A tryptophan on one helix of the target, a tetratricopeptide repeat protein from an unclassified Mesorhizobium, stands out at this site: side chains from all three strands of a 64-residue minibinder gather around it. All structures and binding effects described here come from computational prediction, with no laboratory measurement behind them.

Target sequence: MLGVEKEVKAHPDNATALCYGATMLAEIGEIERALSWASRAEMFAGDNIAVQYNIGCFYAKLGKTEQAIDCLERQLTASHAYLILRMPWMRRDSDLDSLRAHPHYVALVHRIEAQIAATGARMSAGHEESEATTLNMKPGK

Starting binder: MSSKILFAKIQRVEKEDGEIVKVLRVLKENVDTGEVEEEEITIRSPEELSNAIDAILKVYNKLQ

Predicted structure:
Amino acid sequence: MLGVEKEVKAHPDNATALCYGATMLAEIGEIERALSWASRAEMFAGDNIAVQYNIGCFYAKLGKTEQAIDCLERQLTASHAYLILRMPWMRRDSDLDSLRAHPHYVALVHRIEAQIAATGARMSAGHEESEATTLNMKPGK
Amino acid sequence: MSSKILFAKIQRVEKEDGEIVKVLRVLKENVDTGEVEEEEITIRSPEELSNAIDAILKVYNKLQ
């Protein structure tokens, strides 16, 4: 905690430090300060999709489901390359377990998966997709 | 020879034996080869936690 507080004092717009600090503050029960730091992290993160993801995890752990999903929806503005790497990480992330049954979260995951599939379809189309697609129909289970 | 940090997270994990540990999860890209590797480091002390956070912040600031 001390090192994060030092960084935030020196660089009060460091969204990465604010996000890590918010998580640590919540763990020690300083919830009001944690929420203040998370709000500042959101403000300064802008289109830093990785920081927005971690803020979403922060809100999910606090049971703030709507705020968590709102932050996670920022993932839809990320590059295809980012989403290909993020989706497996997101699927295994226990910090998001409280969201998994929520209809808006389910919809978000489907939208991310659709964006990934669209990139894969373009790559497959340039890679003799017709024969590979036929063979892939076999593994029904 | 540098790695670019793509994702980083400190997470509390409960093991099957009931032990709760903190881990640093990092996804890195080798800037020379583009290879991606996930790393998980168990954090065993408050000092190690502080050092892990400081290291991530230094890498972030270096990349500008």

The tryptophan is target W89. The binder's first strand also makes backbone hydrogen bonds to target Y20 and N54, while its helix lies against target V4, T16, A17, Y20 and M24. All mutations below are in the binder.

## Variant 1: R25M/I56M

Consider R25M/I56M. Binder R25, on strand 2, rests on target W89 near the like-charged R92, and helix residue I56 touches target Y20. Relative to the starting design, predicted affinity is lowered. No reliable bound structure emerges, so contacts cannot explain the loss, and both mutations are dropped.

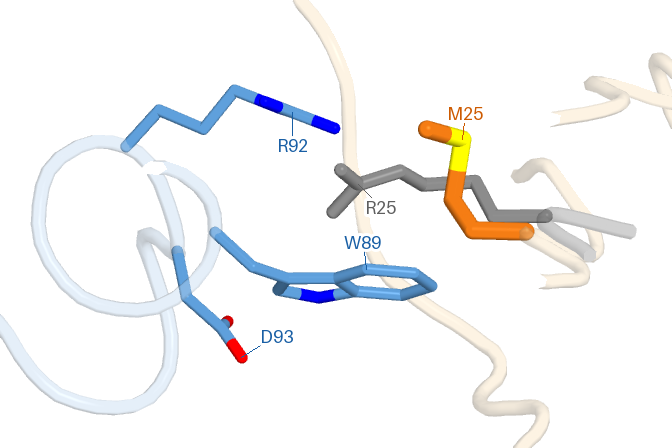
R25M beside target W89, R92 and D93, with the old side chain in gray, the new one in orange and target residues in blue. Only one of the repeated predictions is pictured each time, with dashes for its possible hydrogen bonds; the text counts only contacts that most of the models share.

## Variant 2: S50Y

S50, on the binder helix, has no lasting contact with the target. S50Y is predicted to be an improvement. The tyrosine lies against target M24, probably covering a nonpolar surface that serine cannot reach. Elsewhere, binder R12 gains a salt bridge to target D95, and binder N61 a hydrogen bond to target E7. S50Y is kept.

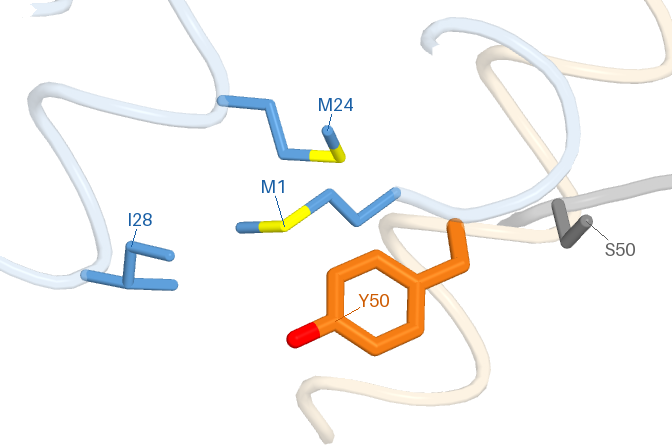
S50Y with target M1, M24 and I28.

## Variant 3: E14K/N61R

Binder E14, on strand 1, makes no steady contact, while N61 on the helix hydrogen-bonds to target E7. With E14K/N61R, the binder is expected to grip better than the best design so far. K14 remains free, R61 forms a salt bridge with target E7, and binder R12 switches from target D95 to E27. The new charge pair at R61 is a plausible cause, though neither mutation is tested alone. Both carry forward.

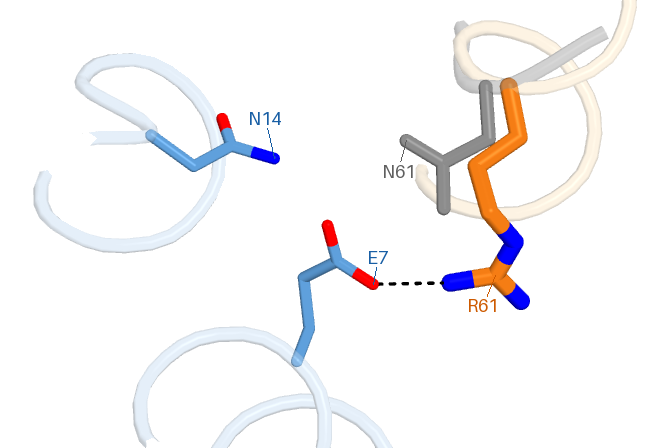
N61R with target E7 and N14.

## Variant 4: V36Y

Binder V36, on strand 3, sits against target L85. Compared with the best design so far, the V36Y variant has far worse computed binding. Tyrosine touches the same leucine, so the contacts leave the drop unexplained. The variant is set aside.

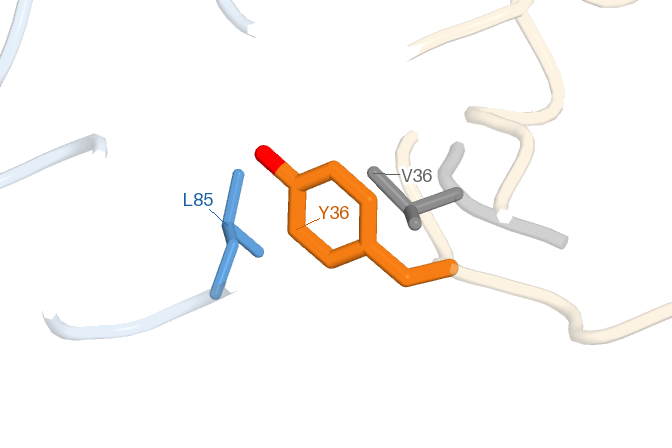
V36Y with target L85.

## Variant 5: D54V

Consider D54V, at a binder helix position that only grazes target G3. Predicted affinity falls sharply. Valine finds no steady partner. Binder Q11 and R25 pick up target D93, but binder K9, I10 and R12 lose target C57, T23 and E27, respectively. The damage may therefore be indirect, through the seating of strand 1. D54 stays.

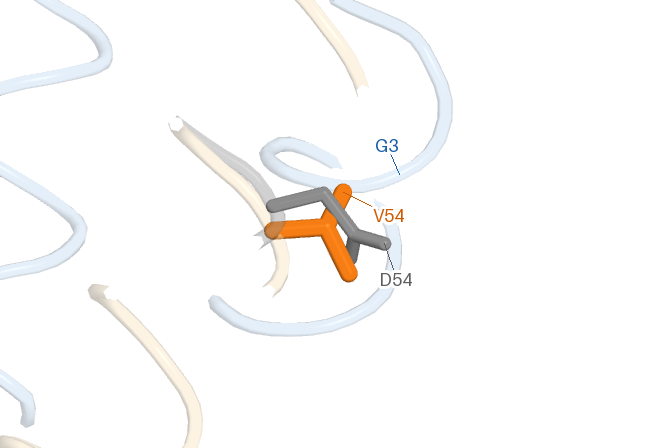
D54V with target G3.

## Variant 6: A8G/V36Y

The backbone of binder A8, on strand 1, hydrogen-bonds to target Y20 and N54, and binder V36 touches target L85. A8G/V36Y is modelled as an improvement, and both mutations are kept.

The new residues preserve those contacts. Binder K9 now leans on target Y53 and N54 instead of W89 and D93, binder Y50 reaches target I28, and binder R25 loses a hydrogen bond to the target W89 backbone. Since V36Y alone fares badly on the same parent, A8G makes the difference, at least alongside Y36. Removing the methyl group may let the strand settle more snugly.

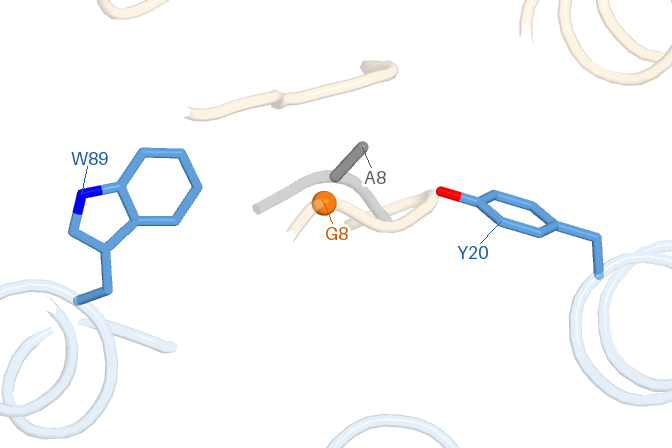
A8G with target Y20 and W89.

## Variant 7: R12H/I56W

Binder R12, on strand 1, has a backbone hydrogen bond with target S94, and binder I56 rests on target Y20. With R12H/I56W, the predicted grip is much worse. H12 keeps that bond and adds others to target E27, K61 and D95, while W56 still meets Y20. However, the binder shifts, parting its I53 from target V4 and its Y60 from target Y20. The bulky tryptophan may displace the helix, but either mutation could be responsible. Neither is retained.

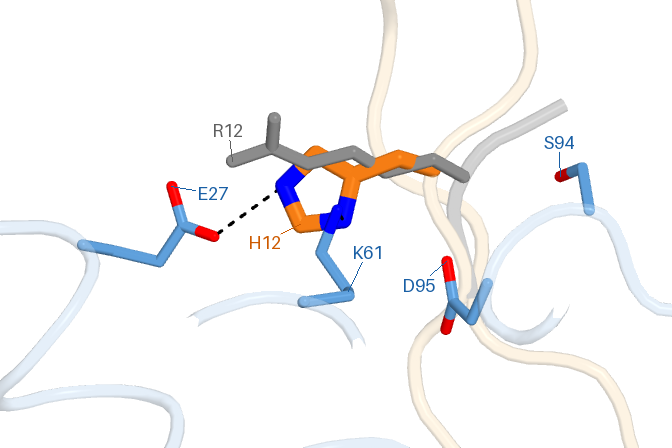
R12H with target E27, K61, S94 and D95.

## Variant 8: E38I

Binder E38, on strand 3, lies against target W89. Set against the best design so far, E38I is predicted to bind far worse. Isoleucine still touches W89, but binder K9 returns to that ring from target Y53 and N54, and binder Y50 loses target I28. This partial undoing of variant 6 may explain the loss. E38 stays.

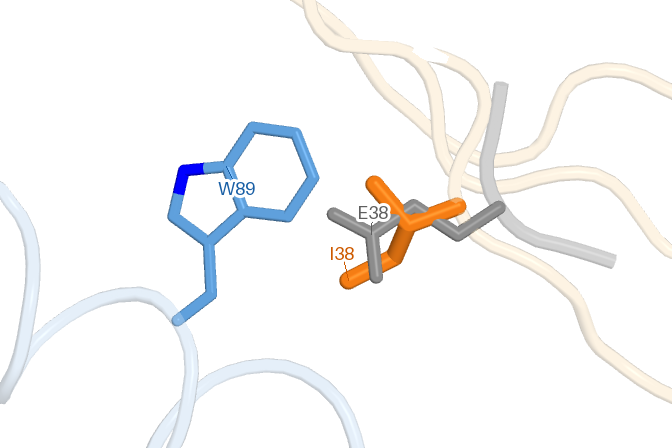
E38I with target W89.

## Variant 9: S3W/A52Q

Consider S3W/A52Q, at binder positions on strand 1 and the helix that have no steady target partners. Computed affinity is greatly lowered. Neither new residue engages the target, yet the binder moves. Despite new contacts for its Q11 and L57, its K9, I10 and K22 stop packing against target Y53, T23 and E27, respectively. An effect on the binder's own fold is possible. The pair is discarded.

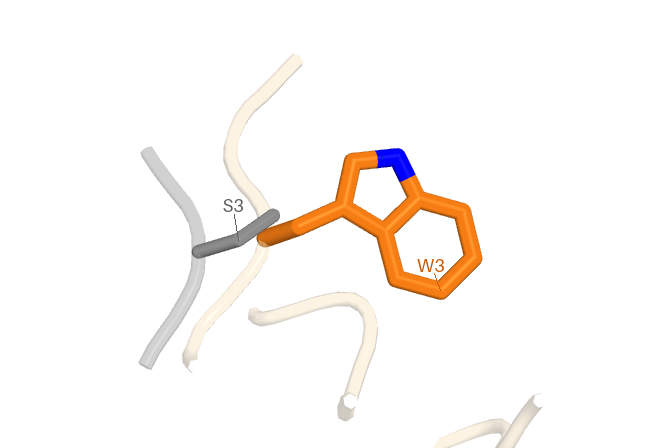
S3W, with no target residue near enough to draw.

## Variant 10: L6K/D54V

Binder L6, on strand 1, brushes target A50 and L85, and binder D54 brushes target G3. L6K/D54V is expected to be a major setback. The binder can no longer be placed with confidence. A charge beside nonpolar residues may be costly, but D54V has already done harm alone, so the share due to L6K is unknown. Neither is kept.

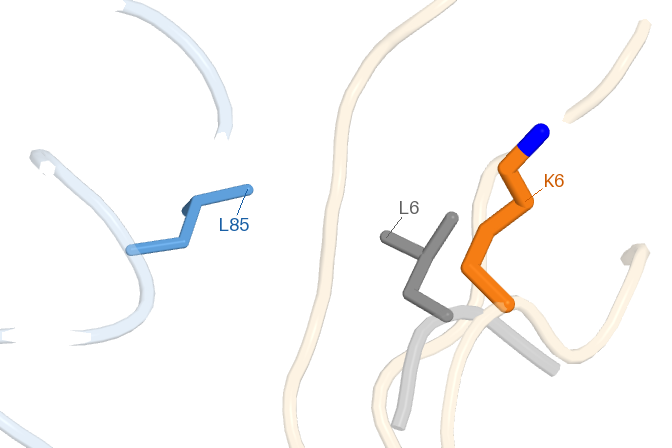
L6K with target L85.

## Variant 11: D54V

Binder D54, still skimming target G3, is now mutated alone in the design carrying A8G/V36Y. With D54V, the modelled grip is worse. Valine grazes target V4, which binder I53 no longer contacts, and binder Y50 trades target I28 for a hydrogen bond to the G3 backbone. As before, valine seems to disturb other contacts while adding little, and it is dropped.

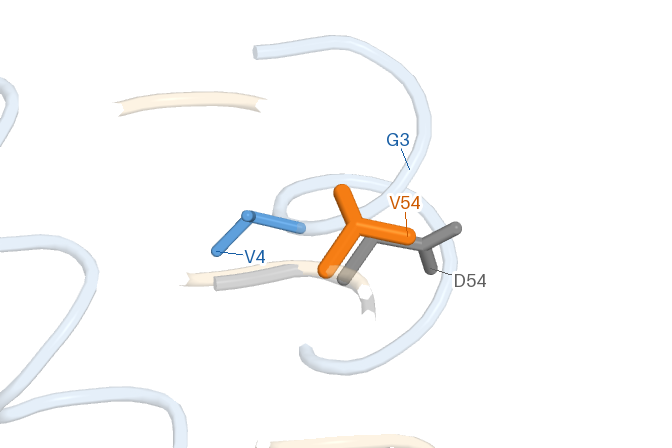
D54V with target G3 and V4.

## Variant 12: K4R/F7G

On strand 1, binder K4 has no stable contact, whereas F7 nestles among target Y82, L85, R86 and W89. The K4R/F7G variant is judged far worse in predicted binding, and no dependable bound arrangement appears. Glycine would leave the phenylalanine's pocket empty, a likely cause, although K4R is not separated from it. Both are rejected.

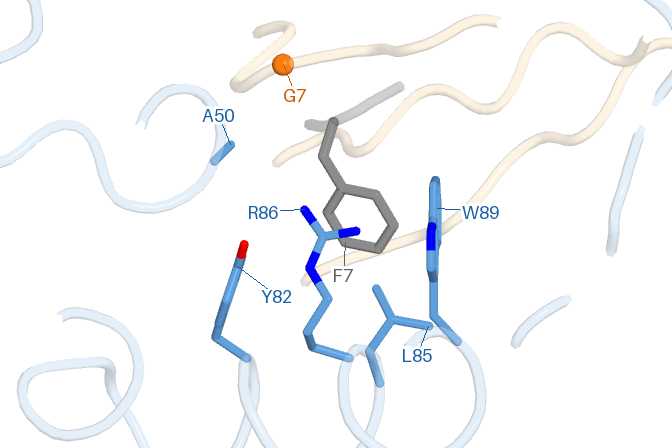
F7G with target A50, Y82, L85, R86 and W89.

## Variant 13: F7L/R61S

Consider F7L/R61S, which replaces that same binder ring and the arginine paired with target E7. Expected affinity drops steeply. L7 reaches target R86 and W89 but not Y82 or L85, and S61 merely brushes target N14. The binder shifts, gaining contacts through its Q11 and losing some through K9 and I10. A less filled pocket and the missing salt bridge may both contribute. Neither mutation carries forward.

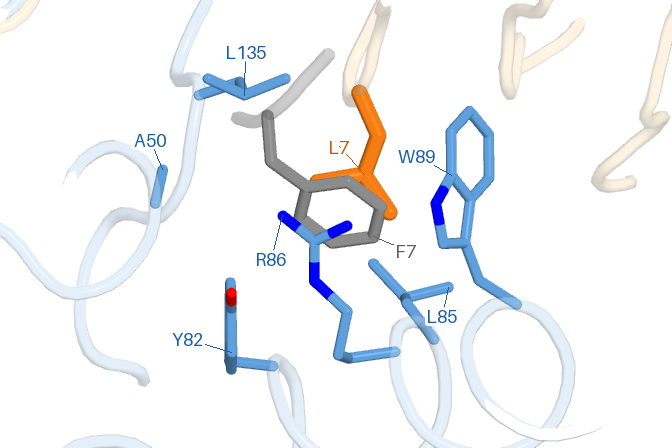
F7L with target residues including Y82, L85, R86 and W89.

## Variant 14: F7L/K9E

Binder F7 fills its pocket, while binder K9 runs along target Y53, N54 and C57 and forms salt bridges with D93 and D95. F7L/K9E is predicted to be a large setback, with no trustworthy placement of the binder. Glutamate would probably repel the two aspartates, on top of any cost of losing the ring. The pair is dropped.

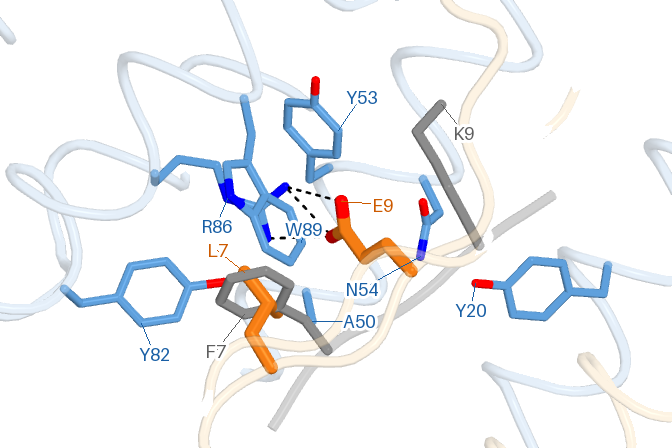
K9E and F7L with target Y20, A50, Y53, N54, Y82, R86 and W89.

## Variant 15: F7N/E38D

Binder F7 and E38 both touch target W89. With F7N/E38D, the binder is computed to grip far worse. Its position is too uncertain to read contacts from, but two shorter, polar side chains would plausibly cover the tryptophan poorly. Neither is kept.

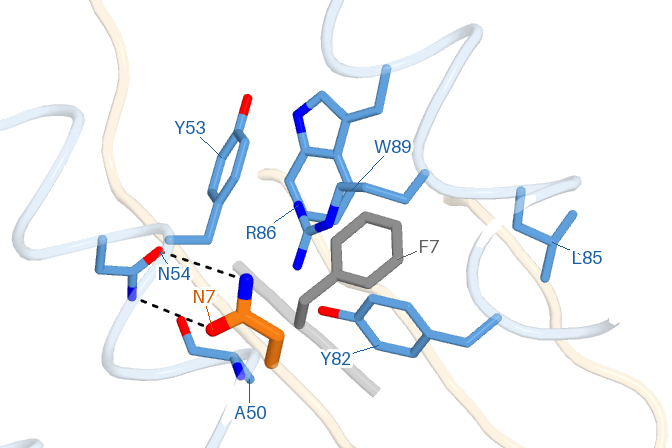
F7N with target residues including Y82, L85, R86 and W89.

## Variant 16: K22F

Binder K22, on strand 2, lies against target E27 and forms a salt bridge with it. Weighed against the best design so far, K22F has much worse predicted binding. Phenylalanine touches E27 but cannot pair with its charge. The binder shifts: its Q11 gains hydrogen bonds, while its G8, K9 and I10 lose target Y20, Y53 and T23, respectively. The salt bridge probably helps position the sheet, and K22 stays.

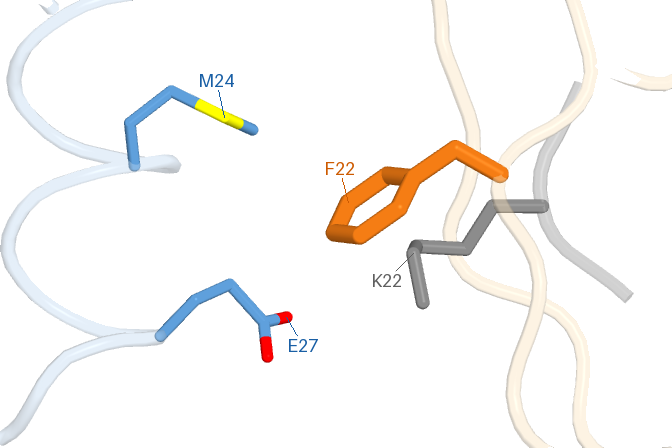
K22F with target M24 and E27.

## The final design and what the target favors

The best design overall is variant 6, which carries A8G/E14K/V36Y/S50Y/N61R. It is predicted to bind far better than the start, with a confidently modelled interface.

Final binder: MSSKILFGKIQRVKKEDGEIVKVLRVLKENVDTGEYEEEEITIRSPEELYNAIDAILKVYRKLQ

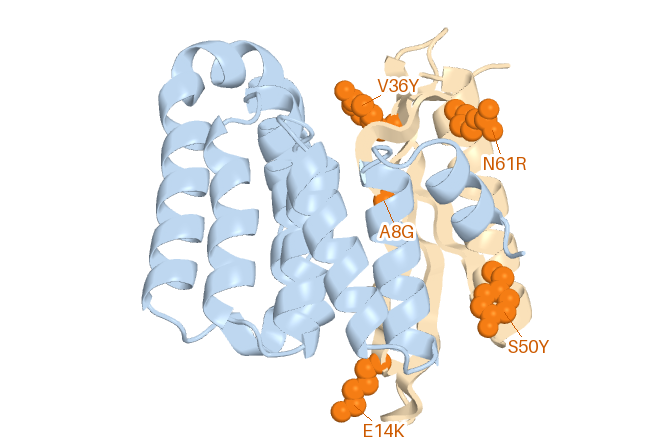
The final complex, with the target in pale blue, the binder in pale orange and side chains that differ from the start as orange spheres.

On the binder's first strand, the predictions favor an aromatic F7 in the pocket beside target W89, a minimal G8 whose backbone bonds to target Y20 and N54, and a positive K9 facing target D93 and D95. Binder R25, L27 and E38 complete the cover over W89. Binder Y36, against target L85, is supported only together with G8.

Along the binder helix, they favor nonpolar and aromatic side chains at L49, Y50, I53, I56, L57 and Y60, spread over the target surface around V4, T16, Y20 and M24. Of these, Y50 has the clearest individual evidence. Positive charges suit the target's glutamates, with binder K22 at E27 and binder R61 at E7.

The predictions disfavor swapping binder K22, E38 or D54 for the hydrophobic residues tried. Every variant that shrinks F7 or replaces I56 also loses ground, though always with a second mutation present. Positions with little or no target contact need care too, since changes there can alter how the whole binder sits.